# Fitting a minibinder to a DUF1877 protein

The surface this binder covers is a patch of aromatic and aliphatic side chains, drawn from strands, loops and helices and bordered by charged residues. It belongs to a DUF1877 family protein from Streptomycetaceae. The binder, an 83-residue miniprotein, meets it mainly through helices 1 and 4.

Target sequence: MSVSFFWRRTSADTISSLSPQELLALVPYWQEQQDVWDAGLVMGVTFHCSVLDRVLGAACADQSAAELAVYGGEPRRDLWTSPDGEVKEYTVVTVLTPESVAAVAEALSEAPYEPWSLADPRRVAEVVSELGFSTEWDDEWARSVIDDLHRLRAFYGTAAKAGDAMVKYLSY

Starting binder: SLWRLLYRYFYETIVVLKMSGRKENAYKLISKIEDDDIREILKEAFDKALEENGGEPDDDNMEDFARDFLRYAEFLAEELEKQ

This is the structural model for those sequences.
């Protein structure tokens, strides 16, 4: 049983011209489209996505930019209804413009992650407690969250330098 | 905006429900939402999704549950905007 969250770097033209279903098709799952993964165009995390979202909200001075990093952005959805009125398919992705990607990258580059590092695991443990996960905080969990924060910062930095937009997807 | 907050808390609620396996943890999260409109929309939509799906989802019906939950939340959000 797993939750996964993905970020896919793309162009402004792509997010303005593609349907939600076409945008979702650009976001590979863990073992799909290896060439896209190898090119550095996608990042993924497992169940830490809500922890990352809350930690960034607490760590970044620019809260409006921090809110965009994980869950925030513009939702793009496609409700498909059959002729008999039953909904048959529902697709939701979230997109960020290049301007928003750049704002996130700046906010992440300036965030003082060190208080959330292994040096102060209590702050990450407080976030986990507020989310209601039953698992007790430990050093290995802290390390993986911190690794994901560093990976996300580097990922957004690279995307911003390229002038990229972003497509984001929660798999559950 | 209403829609951005709706999707943000929907995602967070689904992750908590999946990771805890307990509706009580999802209700607790929803109850802490500061925005009154979003809190009430998500609570009512979650209640209805549980009712229509016969209780807490498991791995086999999580996608159907989440679809119903979001659809109910979107309907309620649309109704609120008409006021």
């Amino acid at each position: 049983m797993s939750v996964s969250f993905f970020w896919r770097r793309t162009s402004a033209d792509t997010i303005s011209s593609l349907s939600p279903q076409e945008l979702l098709a650009l976001v590979p799952y863990w073992q799909e489209q290896q060439d896209v993964w190898d090119a550095g165009l996608v990042m993924g995390v497992t169940f830490h996505c809500s922890v990352l979202d809350r930690v960034l909200g607490a760590a970044c001075a620019d809260q409006s930019a921090a809110e965009l990093a994980v869950y925030g952005g513009e939702p793009r959805r496609d409700l498909w209804t059959s002729p008999d009125g039953e909904v048959k398919e529902y697709t939701v992705v979230t997109v960020l413009t290049p301007e928003s990607v750049a704002a996130v990258a700046e906010a992440l580059s300036e965030a003082p992650y060190e208080p959330w590092s292994l040096a102060d695991p209590r702050r990450v443990a407080e976030v986990v407690s507020e989310l209601g996960f039953s698992t007790e905080w430990d050093d290995e969990w802290a390390r993986s969250v911190i690794d994901d924060l560093h990976r996300l910062r580097a990922f957004y930095g690279t995307a911003a330098k390229a002038g990229d937009a972003m497509v984001k997807y929660l798999s559950y | 905006s209403l829609w951005r907050l709706l999707y943000r808390y929907f995602y967070e609620t689904i992750v908590v429900l999946k990771m805890s396996g307990r509706k009580e943890n999802a209700y607790k999260l929803i109850s802490k939402i500061e925005d009154d409109d979003i809190r009430e929309i998500l609570k009512e939509a979650f209640d209805k999704a549980l009712e229509e799906n016969g209780g807490e989802p498991d791995d086999d019906n999580m996608e159907d549950f989440a679809r119903d939950f979001l659809r109910y939340a979107e309907f309620l959000a649309e109704e609120l905007e008409k006021q």

All structures and effects on binding here are computed, and none has been tested in the lab. Each mutant is built from and compared with the parent, the best design so far. Edited residues always belong to the binder.

## Helix 4 and the ends of the target chain

Problem: Glu74 lies against target Arg77, forms a salt bridge with it, and hydrogen bonds to target Tyr90. What does Glu74Leu do?

Solution: The mutant scores below the parent. Leucine still touches Arg77 but makes neither polar bond, a loss that apparently outweighs new contacts elsewhere, including a salt bridge from binder Arg4 to the target's own Glu74.

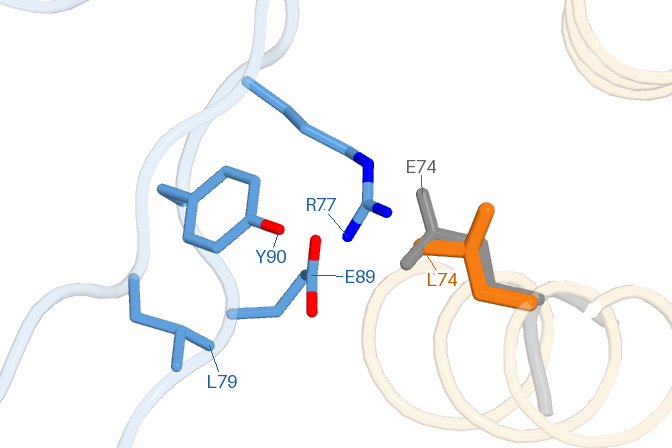
Glu74Leu, with the old side chain gray, the new one orange, and target residues including Arg77 and Tyr90 blue. Only one of the repeated predictions is pictured each time, with dashes for its possible hydrogen bonds; some don't hold up in repeat predictions, and the text doesn't count them.

Problem: Leu70 rests on target Tyr90. How does Leu70Tyr fare?

Solution: It scores far below the parent, with no reliable binding arrangement predicted. The larger, rigid ring may not fit the space leucine fills.

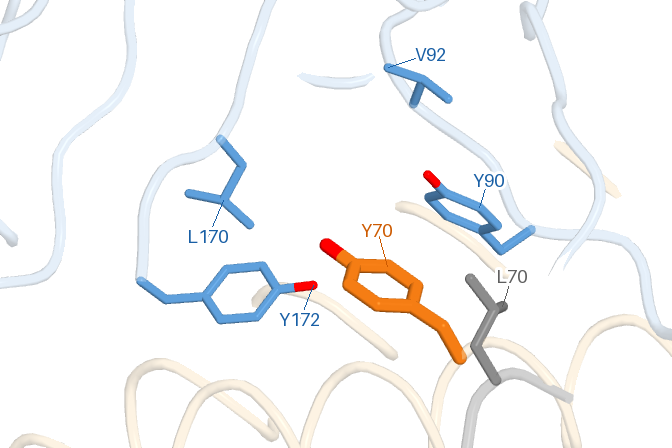
Leu70Tyr beside target Tyr90, Val92, Leu170 and Tyr172.

Problem: Lys18 contacts target Met1 and Val3, while Lys32 and Glu63 graze target Glu130 and Tyr172, respectively. What follows from Lys18Phe, Lys32Tyr and Glu63Ile together?

Solution: This combination scores far below the parent and cannot be placed with confidence. Trading charges for bulky, less polar groups may disrupt the fit, but no single edit can be blamed.

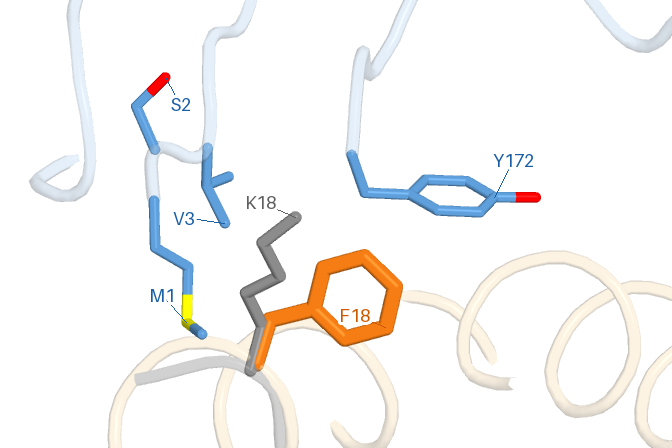
Lys18Phe, overlaid on the parent's pose, near target Met1 and Val3.

## Charges along helix 1

Problem: Arg8 forms a salt bridge with target Asp53 and leans on target Glu67 and Tyr71. What happens with Arg8Tyr?

Solution: The result scores far below the parent, and its placement is uncertain. Tyrosine lacks the positive charge that probably suits this acidic spot.

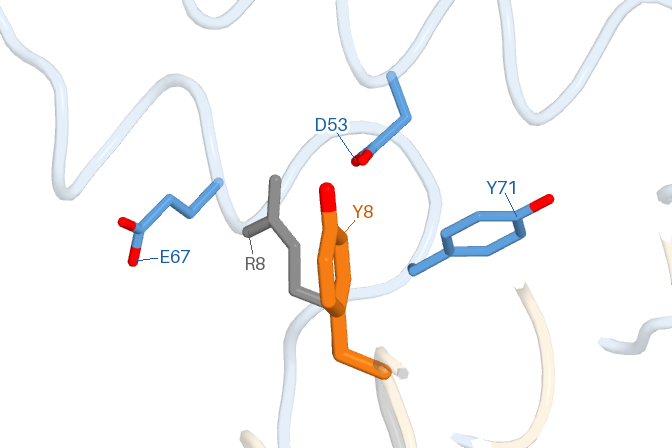
Arg8Tyr, overlaid on the parent's pose, with target Asp53, Glu67 and Tyr71.

Problem: What about Arg8Phe, which replaces the same partner of target Asp53 with a wholly nonpolar ring?

Solution: It too scores far below the parent, without a dependable pose. Both rings fare poorly, suggesting that arginine's charge or flexible reach matters.

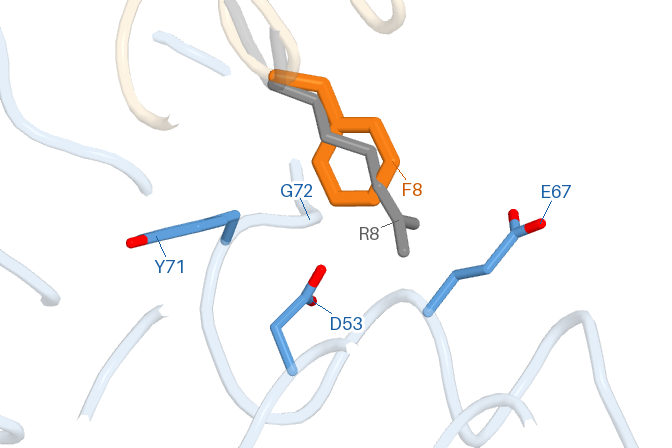
Arg8Phe, overlaid on the parent's pose, with target Asp53, Glu67 and Tyr71.

Problem: Glu12 sits near the like-charged target Asp53, pairs with target Arg54 and touches target Leu131. What does reversing its charge with Glu12Arg do?

Solution: The reversal scores far below the parent and yields no convincing complex. Any attraction to Asp53 may be outweighed by crowding or by repulsion from Arg54.

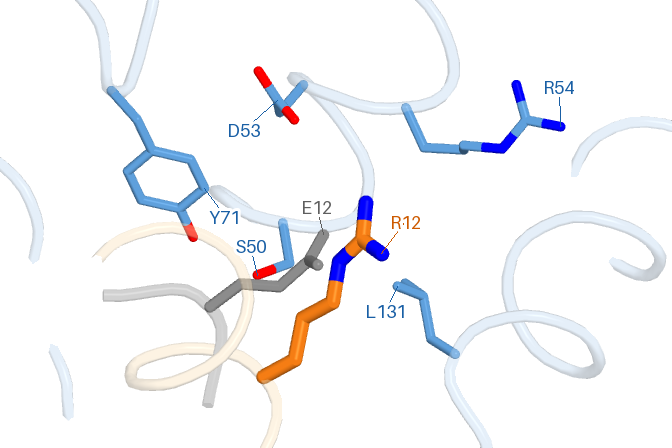
Glu12Arg among target Asp53, Arg54 and Leu131.

## Around the target's tyrosines

Problem: Arg67 lies against target Tyr90, and Glu74 bonds to target Arg77 and Tyr90. How do Arg67Glu and Glu74Gln fare together?

Solution: They score far below the parent. The binder shifts, with Glu67 meeting target Tyr172, Gln74 bonding to the backbone of target Thr91, and binder Tyr7 losing its hold on target Pro75, Arg77 and Val92. The altered charges may favor a poorer alignment.

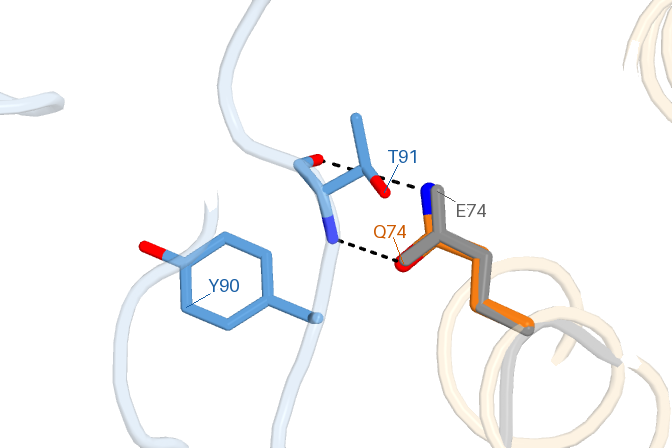
Glu74Gln near target Tyr90 and Thr91, with the parent overlaid on the new pose.

Problem: Ile14 sits against target Tyr172. What is the effect of Ile14Asn?

Solution: This mutant scores far below the parent, with no trustworthy pose. A small polar amide is probably a poor substitute for hydrocarbon against the ring.

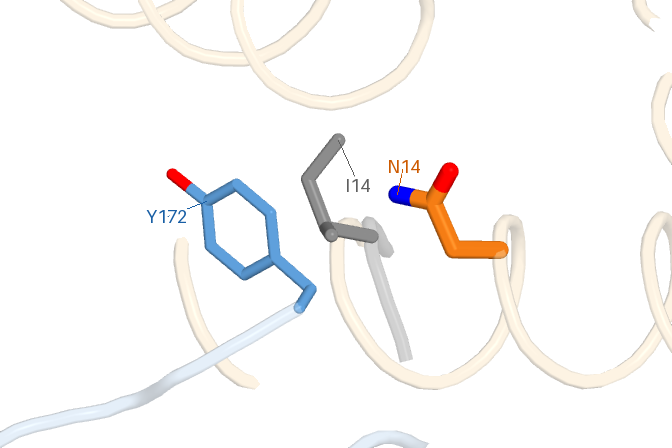
Ile14Asn next to target Tyr172.

Problem: Arg4 brushes target Gly73, Val15 contacts target Val3 and Leu170, and Lys18 contacts target Met1 and Val3. What comes of Arg4Ser, Val15Ala and Lys18Ala?

Solution: Together they score far below the parent, leaving the binder's position unresolved. Shorter side chains plausibly give up nonpolar packing, though their separate effects are unknown.

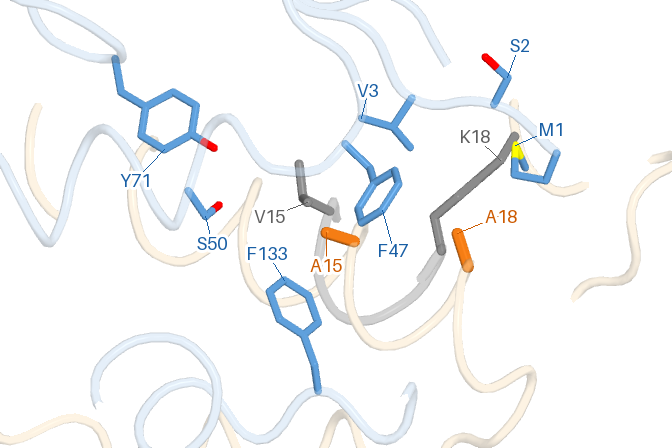
Val15Ala and Lys18Ala near target Met1, Val3 and Phe47.

Problem: How does Leu70Pro, at the contact with target Tyr90, affect the design?

Solution: It scores below the parent. The binder moves, Pro70 meets target Tyr172, and binder Tyr7 and Tyr11 lose hydrogen bonds to target Arg77 and Thr94. Proline lacks a backbone amide hydrogen and may distort helix 4.

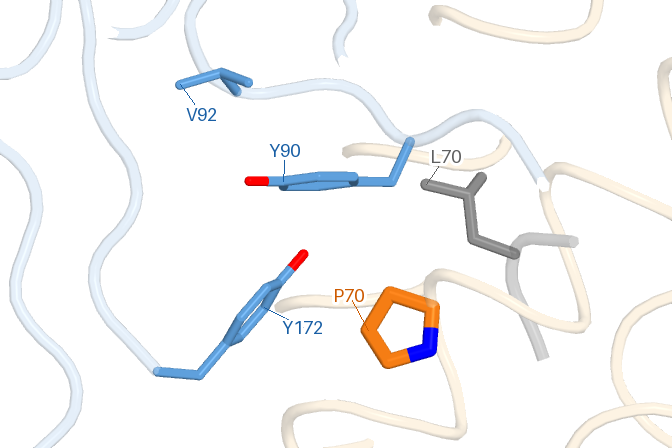
Leu70Pro with target Tyr90, Val92 and Tyr172.

Problem: Tyr11 nestles against target Tyr71 and Leu170 and hydrogen bonds to target Thr94, while Asn25 bonds to the backbone of target Gly132. What do Tyr11Asn and Asn25Leu do?

Solution: The pair scores far below the parent, and no clear binding mode emerges. Lost nonpolar bulk at position 11, the lost amide at 25, or both could be responsible.

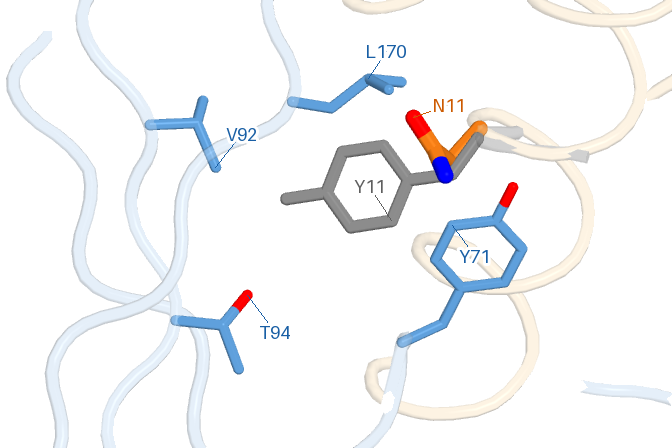
Tyr11Asn, overlaid on the parent's pose, with target Tyr71, Thr94 and Leu170.

Problem: Val16 touches target Leu131, and Leu70 touches target Tyr90. Where do Val16Ala and Leu70Asn leave the design?

Solution: It scores below the parent. Ala16 hardly reaches Leu131, and Asn70 bonds to the backbone of target Thr91 instead of resting on Tyr90. New polar contacts seem not to repay the lost packing.

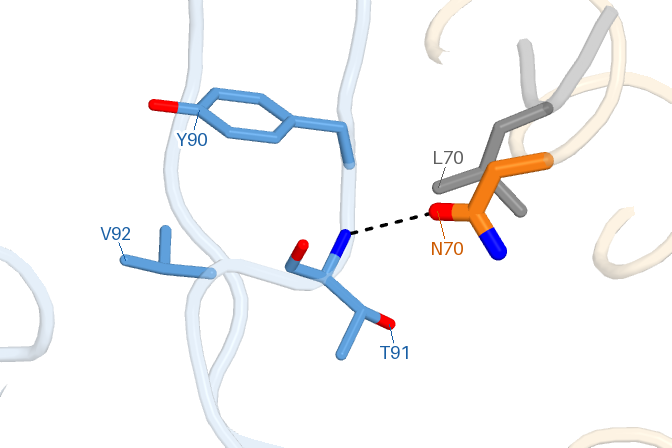
Leu70Asn beside target Tyr90, Thr91 and Val92.

Problem: Met62, in helix 4, only skims target Tyr172. What does Met62Phe change?

Solution: The mutant scores above the parent and takes its place. Phe62 now lies against Tyr172, probably because a broad, rigid ring meets another ring more steadily than flexible methionine does.

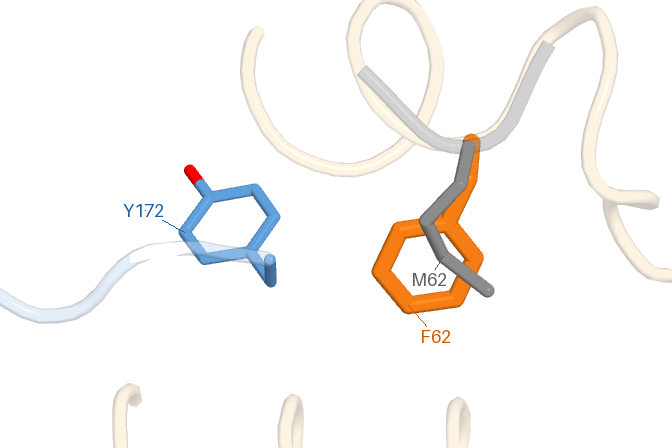
Met62Phe next to target Tyr172.

## The nonpolar patch and its rim

Problem: Tyr11 contacts target Tyr71 and Leu170, Met19 contacts target Val3, Phe47 and Phe133, and Glu74 bonds to target Arg77 and Tyr90. What results from Tyr11Ala, Met19Val and Glu74Tyr?

Solution: This set scores below the parent. Ala11 loses Leu170, Val19 loses Val3, and Tyr74 exchanges the salt bridge for a hydrogen bond to target Thr91. Thinner packing and the missing charge may both contribute.

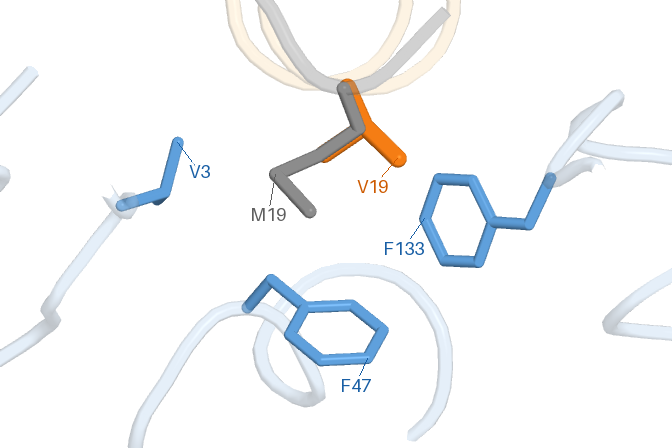
Met19Val with target Val3, Phe47 and Phe133.

Problem: Met19 occupies that same nonpolar cluster, Glu63 has no steady partner, and Arg71 touches target Val87. How does Met19Val fare alongside Glu63Lys and Arg71Ile?

Solution: The combination scores above the parent, so all three edits carry forward. Val19 keeps target Phe47 and Phe133, Lys63 lies against target Tyr172, Ile71 grazes target Leu79, and binder Val15 gains target Cys49. Fuller coverage of Tyr172 may help, but no edit is tested alone.

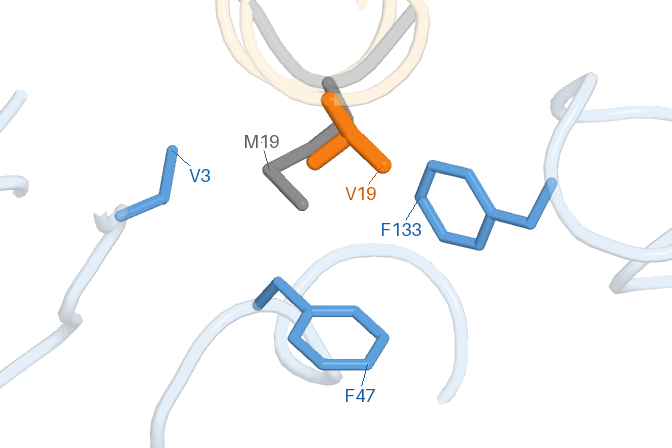
Met19Val facing target Val3, Phe47 and Phe133.

Problem: Tyr7 rests on target Pro75 and Val92, Ile14 on target Tyr172, and Ile71 lightly on target Leu79. What happens with Tyr7Asp, Ile14Met and Ile71Val?

Solution: The mutant scores below the parent. Asp7 forms a salt bridge with target Arg77 and Val71 reaches target Tyr90, but Met14 finds no steady contact. The packing surrendered along helix 1 probably outweighs those gains.

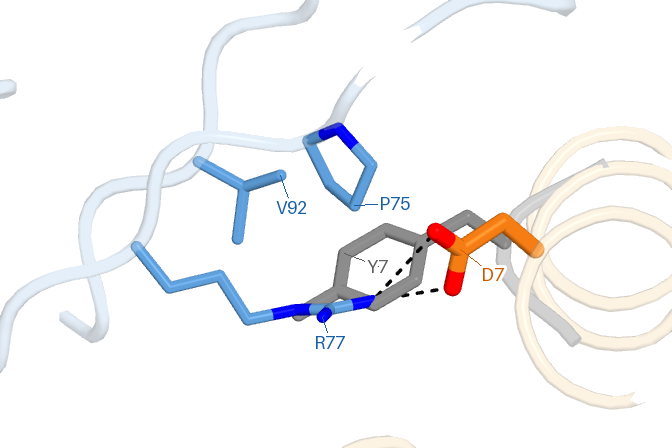
Tyr7Asp with target Pro75, Arg77 and Val92.

Problem: Tyr11 contacts target Tyr71, Leu170 and Thr94, while Glu74 pairs with target Arg77. What do Tyr11Leu and Glu74Arg do together?

Solution: They score about level with the parent, which stays. Leu11 keeps both nonpolar contacts without the Thr94 hydrogen bond, Arg74 sits near the like-charged Arg77, and binder Trp3 gains target Pro75. Gains and losses may cancel, and the salt bridge appears dispensable in this setting.

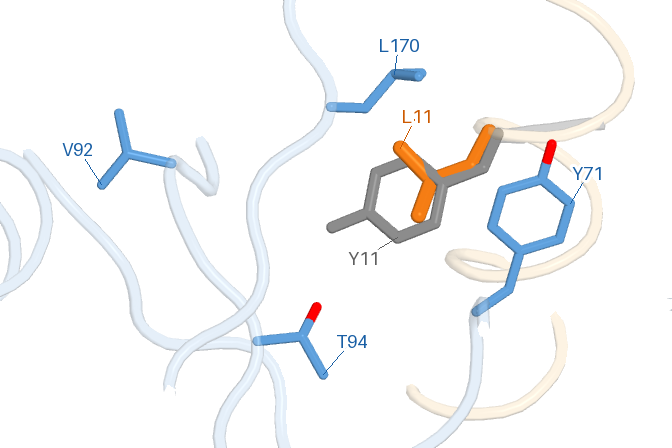
Tyr11Leu among target Tyr71, Val92, Thr94 and Leu170.

Problem: Leu29, in helix 2, just reaches target Arg54 and Leu131. What if Leu29Phe accompanies Tyr11Leu, again replacing the ring against target Tyr71 and Leu170?

Solution: This mutant scores above the parent, and both edits are kept. Leu11 holds the nonpolar contacts, Phe29 lies against target Glu130, and binder Val19 and Ser20 gain packing and a backbone hydrogen bond, respectively, with target Leu131. Binder Glu12 loses its bridge to Arg54, and binder Asn25 its bond to target Gly132. A closer fit along this rim may explain the gain, though neither edit is isolated.

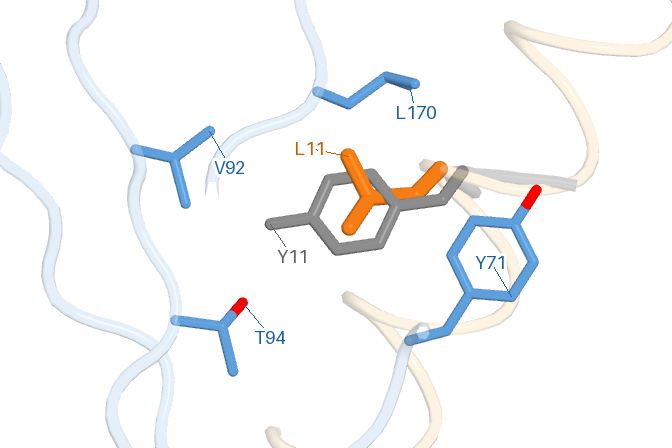
Tyr11Leu beside target Tyr71, Val92, Thr94 and Leu170.

## The whole interface

That mutant is the best design overall. It carries Tyr11Leu, Met19Val, Leu29Phe, Met62Phe, Glu63Lys and Arg71Ile, scores far above the starting binder, and has a confidently predicted interface.

Final binder: SLWRLLYRYFLETIVVLKVSGRKENAYKFISKIEDDDIREILKEAFDKALEENGGEPDDDNFKDFARDFLIYAEFLAEELEKQ

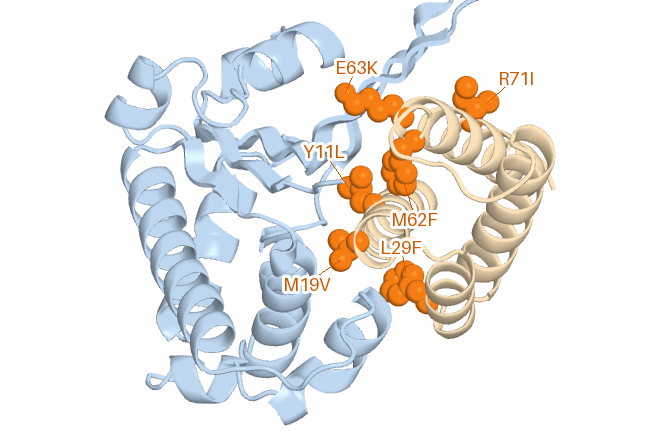
The final complex, with the target pale blue, the binder pale orange, and side chains that differ from the start as orange spheres.

The predictions favor a nonpolar stripe along binder helix 1: Tyr7 on target Pro75 and Val92, Leu11, Ile14 and Val15 around target Leu170, and Val19 by target Val3 and Phe133. Position 11 seems to need hydrophobic bulk more than a hydroxyl. On helix 4, they favor leucine at 70 against target Tyr90 and phenylalanine at 62 against target Tyr172, the only gain traced to a single edit.

Around that core, the modeled interface favors binder Arg8 paired with target Asp53 and, less strictly, binder Glu74 with target Arg77. It also accommodates binder Phe29 and Lys32 by target Glu130. The predictions argue against aromatic rings at binder position 8, arginine at 12, asparagine at 14, and tyrosine or proline at 70. More broadly, they disfavor giving up nonpolar packing for a new polar bond.